# Nanobody changes at a helical surface of a clostridial ABC transporter-related protein

The nanobody covers a mostly helical surface on an ABC transporter-related protein from Clostridia, where nonpolar side chains lie among acidic and basic ones. All structures and outcomes here are computed predictions, with no binding measured.

Target sequence, possibly a single domain: MIEVVNVKKSFENRELFECKNLTFEKRGLYIVKGPNGCGKTTFLKMLFGKDKEYSGRIHNLFKKNIMLPQQPYFFKGSVEYNLALALSHERLKSAQEVLKMFGVPIKANINQLSAGQRQLVSFLRAFCIPSDVLFLDEPDSFLDKDVKEFVYKLIEDEAQKRCIIVVTHHQGAALKGNVIRFENGQIIKEGELYK

Starting nanobody: EVQLVESGGGVVQPGGSLRLSCAASGFALSNSFNYWYRQAAGIERELIASITTSGKTYYVDSVKGRFTISRDNSENTMYLQMNSLRAEDTGLYYCTALMAGGRDDPGLIKAYWGQGTLVTVSS

A model of the two together, with the target as the first chain:
Amino acid sequence: MIEVVNVKKSFENRELFECKNLTFEKRGLYIVKGPNGCGKTTFLKMLFGKDKEYSGRIHNLFKKNIMLPQQPYFFKGSVEYNLALALSHERLKSAQEVLKMFGVPIKANINQLSAGQRQLVSFLRAFCIPSDVLFLDEPDSFLDKDVKEFVYKLIEDEAQKRCIIVVTHHQGAALKGNVIRFENGQIIKEGELYK
Amino acid sequence: EVQLVESGGGVVQPGGSLRLSCAASGFALSNSFNYWYRQAAGIERELIASITTSGKTYYVDSVKGRFTISRDNSENTMYLQMNSLRAEDTGLYYCTALMAGGRDDPGLIKAYWGQGTLVTVSS
């Protein structure tokens, strides 16, 4: 699990947000919502352990952490090459089946893909690696509606097996889980406001 | 035990129709992403149609307007209605399901395949 205790994040003498008490359980879906520029990506990096510049304490007890960043990196080469660097044989074959289903050419150079196709490749690369917690920064960006539906179904099913923390802007009705909201510089879990 | 069993294949003349069935057991089709593949002799399997959990459908251009995929969640069965059949539609037809893997395998996506049902369009 992850425990957040009296965390304050500031940038250039301006407090960006505060989180007094928040727990992410061993399994479940957590959906981080708030306006652009409120610090959602920064908060995700803090939970992951990549950003350590804050006051208070974050105790991330998960052994294996995987993140889909907002701007994923690709190596020069094919779609298949990029996936094979990250995935075991069985998981590579599974990811390739999904890509074929959505018409993504697995032997094409990554540069030849649309933004939505690259997003699906990056999502599968992160999703298919076994981990205890999966951090997803806007996994639905650039995806068309039927690809989004597939990605959301995978996320919801997977949340029964591990902790998944998703940052999203506008898709509250499409994902069902524990909502974490940025409100007036405070990070609050919905349904626990006065506990 | 997870199983997918296709049926309804056979020999038909050009312009004819067939309805393929895919009966699932050991899991609910509604919890998976479902699709049909076909394989002509000596070539790789090709995706021809898919149906999402919400019932949205996708078809490759070569079958669009002629084939219809559907799913009956109460009978745990998927269908492929094939009309205006052509010689090039001859092949082995497989139903498949994609779903998240079991509770002990985080991040695994499983694909289940039937044994296939043969469709022969003879001229």

Numbering is sequential along each chain, not an antibody scheme. Every change is in the binder, and each variant is built on and compared with the current lead, initially the starting nanobody.

## 1. Glycine 101 to aspartate and arginine 103 to leucine

In the binder's CDR3 loop, Gly101 makes a backbone hydrogen bond to target Lys161, while Arg103 grazes target Gln160 and Lys161. For these changes, predicted binding is lower.

Asp101 keeps the bond and binder Asp105 gains a salt bridge to target Arg91, but binder Pro106 loses its packing against target Pro130. The loop may settle less well, though neither change can be singled out. Both are dropped.

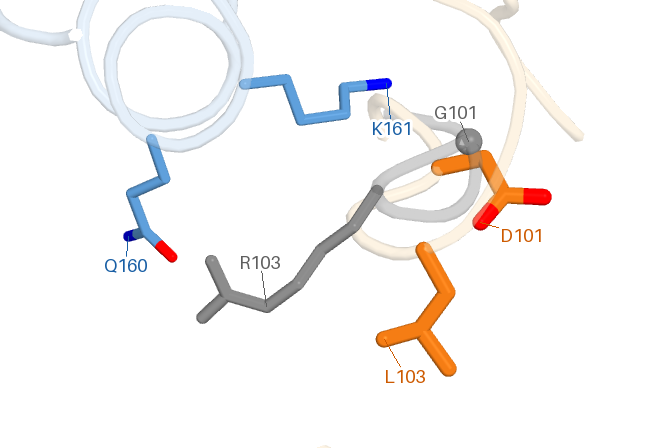
Glycine 101 to aspartate and arginine 103 to leucine, with old side chains gray, new ones orange, and target Gln160 and Lys161 blue. Each close-up shows one of several predicted models, with close polar atoms joined by dashes; the discussion ignores those that don't recur across predictions.

## 2. Threonine 52 to arginine and leucine 108 to glycine

Thr52 in CDR2 brushes target Glu149, and Leu108 in CDR3 rests against target Glu90 and Arg91. If both changes are introduced, the predicted verdict for binding is little change.

Both new residues make only faint contact, and binder Pro106 loses packing on target Pro130 and Arg162. Binder Asp105 may compensate with a salt bridge to target Arg91 and a backbone hydrogen bond to target Lys161. Neither change is kept.

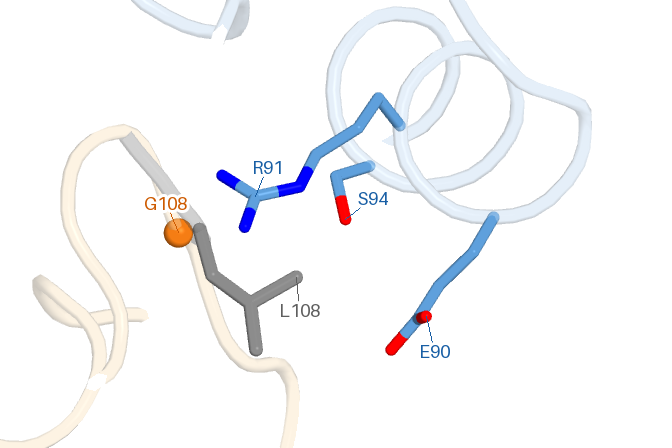
Leucine 108 to glycine, beside target Glu90, Arg91 and Ser94.

## 3. Glycine 107 to asparagine

Gly107 in CDR3 forms backbone hydrogen bonds with target Arg91 and Glu158. The model says asparagine here weakens the interface.

The variant cannot be placed reliably, so its contacts are unknown. Glycine may allow a close approach that a side chain obstructs, and it stays.

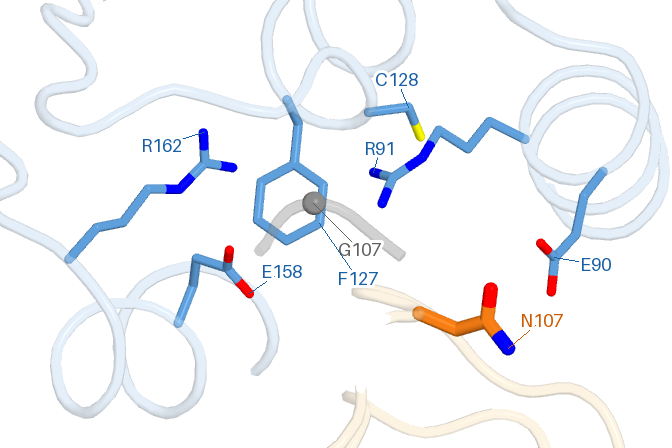
Glycine 107 to asparagine, overlaid on the current lead's pose, near target Glu90, Arg91 and Glu158.

## 4. Glycine 107 to glutamine

A longer amide replaces the same glycine, whose backbone bonds to target Arg91 and Glu158. The modelled interface after this change is plausibly less stable.

No dependable pose emerges, but extra reach and flexibility seem not to make an amide suitable here. The current lead stands.

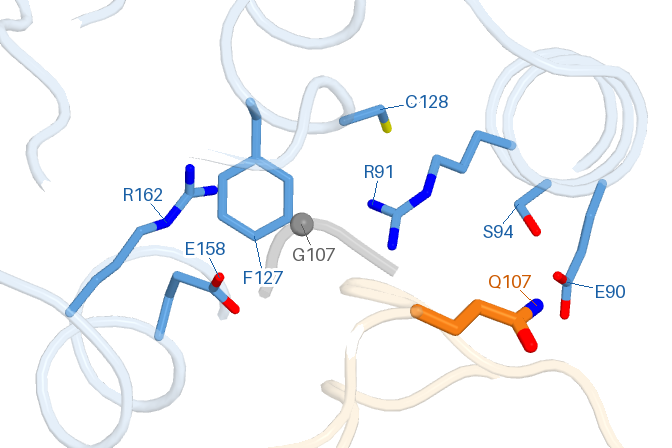
Glycine 107 to glutamine, overlaid on the current lead's pose, near target Arg91, Ser94 and Glu158.

## 5. Alanine 100 to serine

Ala100 in CDR3 lightly contacts target Leu154, Asp157 and Lys161. Serine, when placed in the current lead, leaves predicted binding about where it was.

Ser100 only skims target Lys161, so its hydroxyl apparently finds no useful partner. Alanine remains.

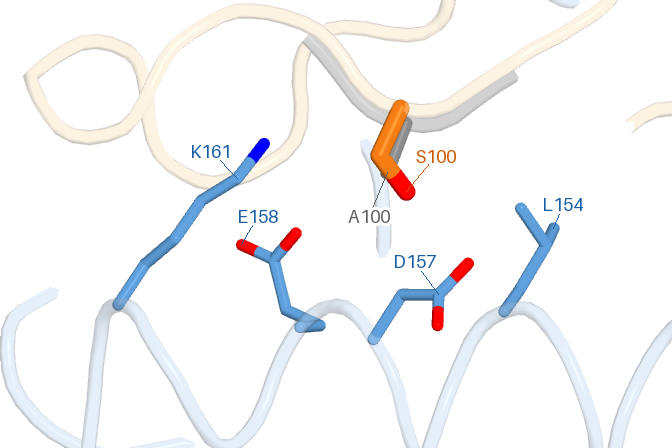
Alanine 100 to serine, with target Leu154, Asp157, Glu158 and Lys161.

## 6. Glycine 107 to leucine

This change puts a branched, nonpolar side chain where the binder backbone meets target Arg91 and Glu158. For leucine, computed binding is much lower.

The pose is uncertain. Since polar and nonpolar replacements both do poorly, space or backbone shape probably matters more than polarity. Leucine is discarded.

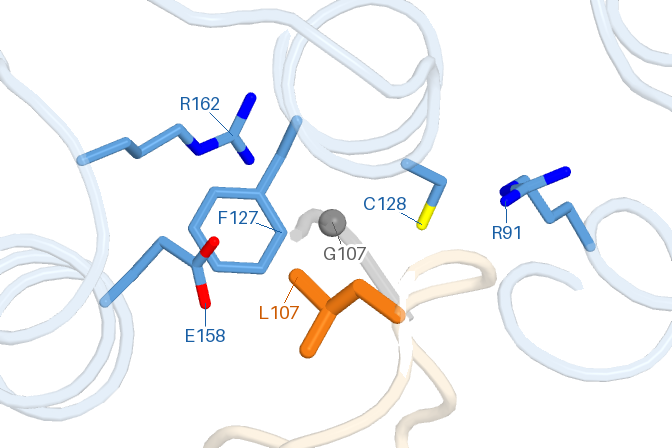
Glycine 107 to leucine, among target Arg91, Phe127, Cys128, Glu158 and Arg162.

## 7. Asparagine 31 to threonine

Asn31 in CDR1 just reaches target Lys153. With threonine introduced, the expected verdict for binding is essentially no change.

Thr31 makes the same marginal contact, suggesting that neither side chain contributes much. The change is not carried forward.

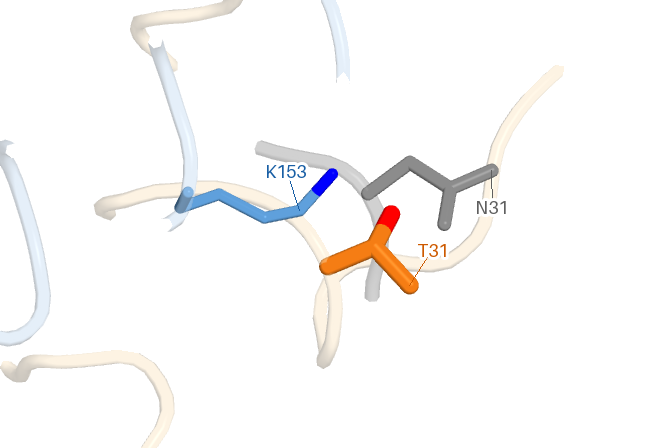
Asparagine 31 to threonine, next to target Lys153.

## 8. Glycine 107 to proline

A rigid ring replaces the CDR3 glycine that bonds to target Arg91 and Glu158. According to the model, proline weakens the interface.

There is no trustworthy pose to inspect. Proline lacks a backbone NH, but the likelier explanation shared by all these replacements is added bulk or lost backbone freedom. Glycine is retained.

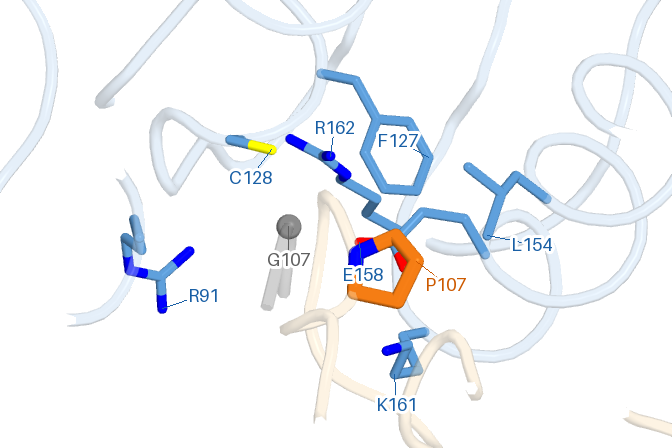
Glycine 107 to proline, overlaid on the current lead's pose, near target Arg91, Phe127 and Glu158.

## 9. Serine 54 to lysine and isoleucine 109 to tryptophan

Ser54 in CDR2 hydrogen-bonds to target Glu149 through backbone and side chain. Ile109 in CDR3 makes a backbone hydrogen bond to target Ser94 and nestles against target Val98, Phe127, Cys128 and Leu154. After both changes, the predicted interface is plausibly far less stable.

The new contacts cannot be assigned with confidence. Tryptophan may overfill the nonpolar pocket, lysine may disrupt serine's short-range bonds, or both. Neither is adopted.

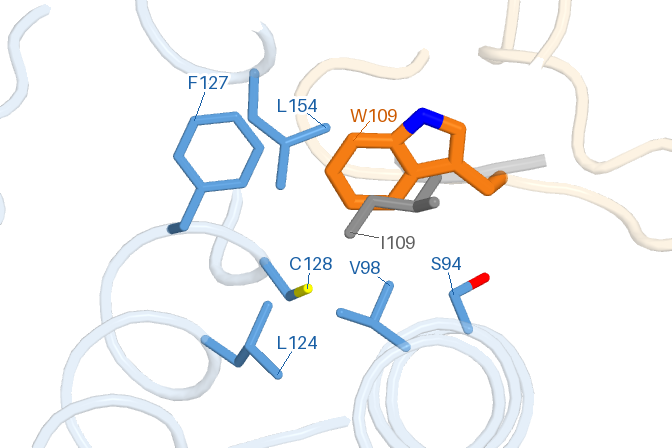
Isoleucine 109 to tryptophan, among target Val98, Leu124, Phe127, Cys128 and Leu154.

## 10. Proline 106 to isoleucine

Pro106 in CDR3 lies against target Pro130 and Arg162, with a backbone hydrogen bond to target Arg91. Isoleucine, placed in the current lead, shifts predicted binding favorably.

Ile106 preserves those contacts and adds packing against target Lys161, which also gains a backbone hydrogen bond from binder Asp105. Binder Phe33 now meets target Glu149. Isoleucine probably suits the nonpolar stems of the target's lysine and arginine. This variant becomes the current lead.

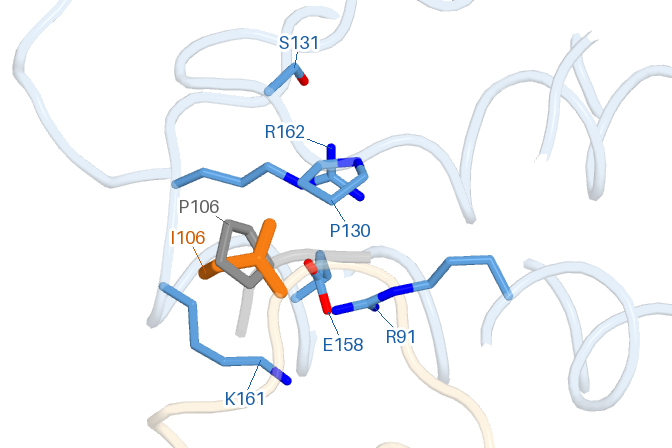
Proline 106 to isoleucine, with target Arg91, Pro130, Lys161 and Arg162.

## 11. Lysine 56 to arginine and tyrosine 58 to lysine

In CDR2, Lys56 sits near the like charge of target Lys145, and Tyr58 leans on target Asp146. For this pair, predicted binding is much higher.

Arg56 remains near target Lys145 but now packs against it and Asp146, forming a salt bridge with the latter. Lys58 bridges to target Asp144 and Asp146. Binder Thr52 gains packing on target Asp146, and binder Thr53 gains hydrogen bonds to target Glu149. Matching this acidic patch with positive charge likely explains the joint gain. Both changes enter the current lead.

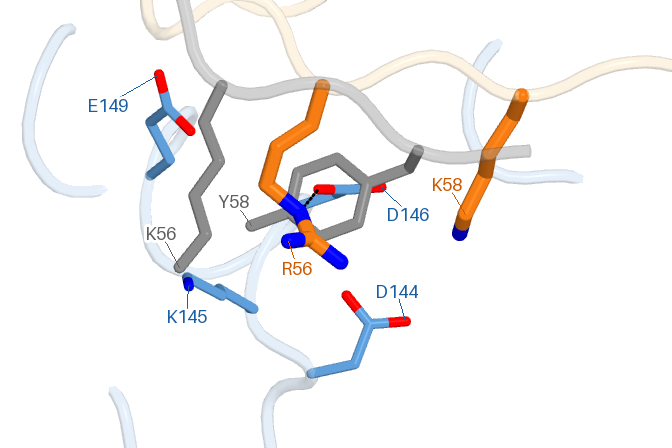
Lysine 56 to arginine and tyrosine 58 to lysine, with target Asp144, Lys145, Asp146 and Glu149.

## 12. Phenylalanine 33 to asparagine and arginine 56 to lysine

Phe33 in CDR1 contacts target Met101, Glu149 and Phe150, while binder Arg56 packs against target Lys145 and pairs with target Asp146. If both are changed, the computed verdict for binding is severe impairment.

Asn33 retains only target Phe150, and Lys56 makes no salt bridge. Binder Thr53 and Ser54 lose hydrogen bonds to target Glu149. Lost aromatic packing and a loosened CDR2 may both contribute. The current lead is unchanged.

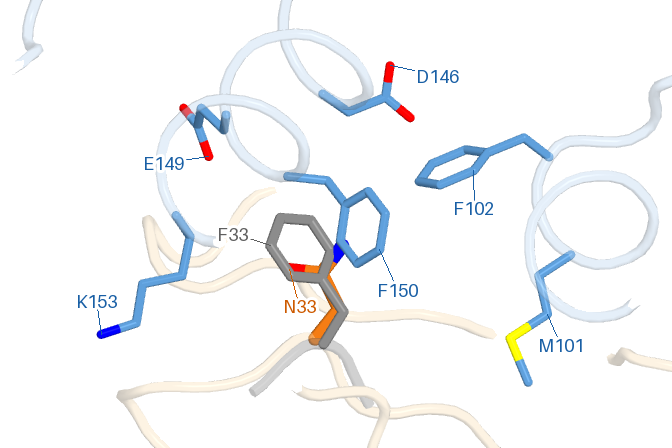
Phenylalanine 33 to asparagine, near target Met101, Phe102, Glu149 and Phe150.

## 13. Tyrosine 35 to glycine

Tyr35 in CDR1 presses against target Met101. The model says glycine here strengthens the interface.

Gly35 hardly reaches that methionine, but binder Phe33 gains packing against target Phe102. Removing one ring may let the other settle better onto the nonpolar surface. Gly35 joins the current lead.

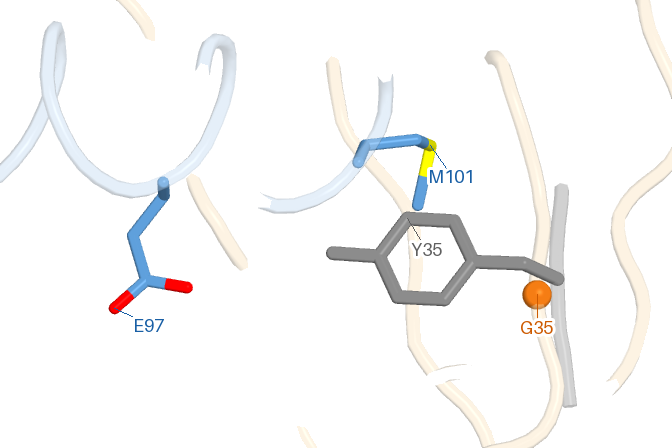
Tyrosine 35 to glycine, beside target Glu97 and Met101.

## 14. Arginine 56 to lysine

Binder Arg56 lies along target Lys145 and forms a salt bridge with target Asp146. The modelled interface after this single change is plausibly less stable.

Lys56 loses both interactions while staying near the positive target Lys145. Binder Thr52 loses packing on target Asp146, and binder Thr53 its backbone bond to target Glu149. Charge is conserved, so arginine's reach and broad guanidinium group probably matter. Arginine stays.

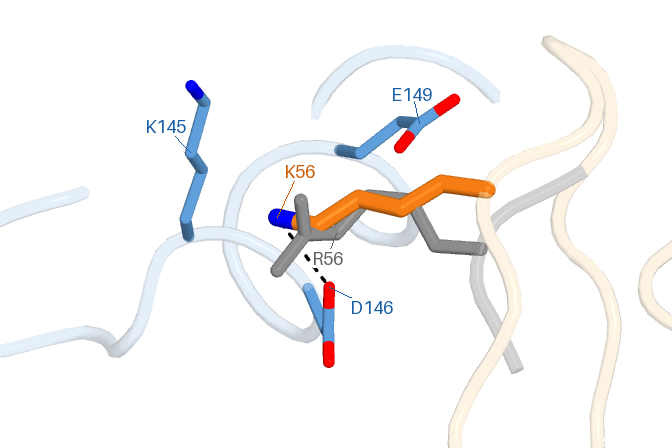
Arginine 56 to lysine, with target Lys145, Asp146 and Glu149.

## 15. Glycine 107 to asparagine

Binder Gly107, now following Ile106, still bonds through its backbone to target Arg91 and Glu158. Asparagine, placed in this current lead, shifts predicted binding very unfavorably.

Asn107 loses those bonds and rests on target Glu90. Binder Asp105 loses its bond to target Lys161, and binder Ile106 its packing against target Lys161 and Arg162. The loop seems displaced, and new packing of binder Ala100 on target Asp157 and binder Leu108 on target Phe127 and Cys128 does not compensate. The change is dropped.

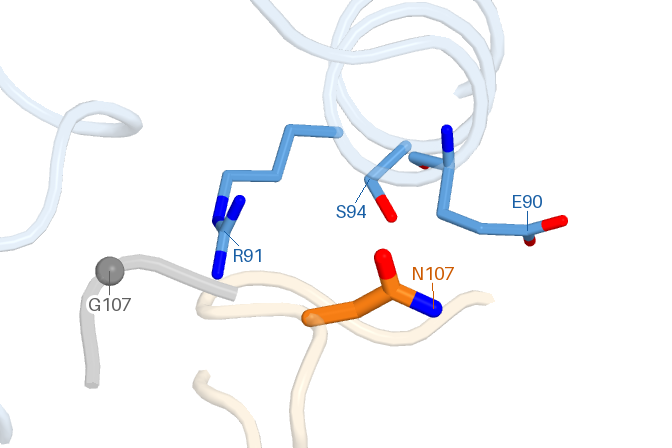
Glycine 107 to asparagine, with the earlier binder overlaid on the new pose, near target Glu90, Arg91 and Ser94.

## The best design and what the target favors

The best design combines proline 106 to isoleucine, lysine 56 to arginine, tyrosine 58 to lysine and tyrosine 35 to glycine. Its interface is confidently modelled, and its predicted binding is far better than the start's.

Final nanobody: EVQLVESGGGVVQPGGSLRLSCAASGFALSNSFNGWYRQAAGIERELIASITTSGRTKYVDSVKGRFTISRDNSENTMYLQMNSLRAEDTGLYYCTALMAGGRDDIGLIKAYWGQGTLVTVSS

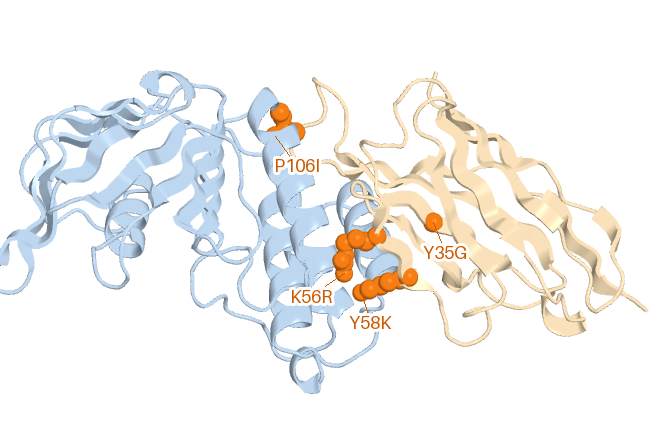
The final complex, with the target pale blue, the binder pale orange and side chains that differ from the start as orange spheres.

In CDR3, the predictions favor glycine at 107, bonding to target Arg91 and Glu158, and nonpolar isoleucine at 106 against target Pro130, Lys161 and Arg162. Binder Ile109 occupies the pocket around target Val98 and Phe127, though it is never changed alone.

In CDR2, they favor positive side chains facing target Asp146: arginine at 56, accompanied by a lysine at 58 whose separate contribution is untested. Small hydroxyl residues at binder positions 52 to 54 hydrogen-bond to target Glu149. In CDR1, the favored arrangement has aromatic Phe33 against target Phe102 and Phe150, with glycine at 35.

The predictions argue against a side chain at binder position 107 or lysine at 56. Tryptophan at 109, lysine at 54, asparagine at 33, aspartate at 101 and leucine at 103 also warrant caution, although each appears only in a paired change.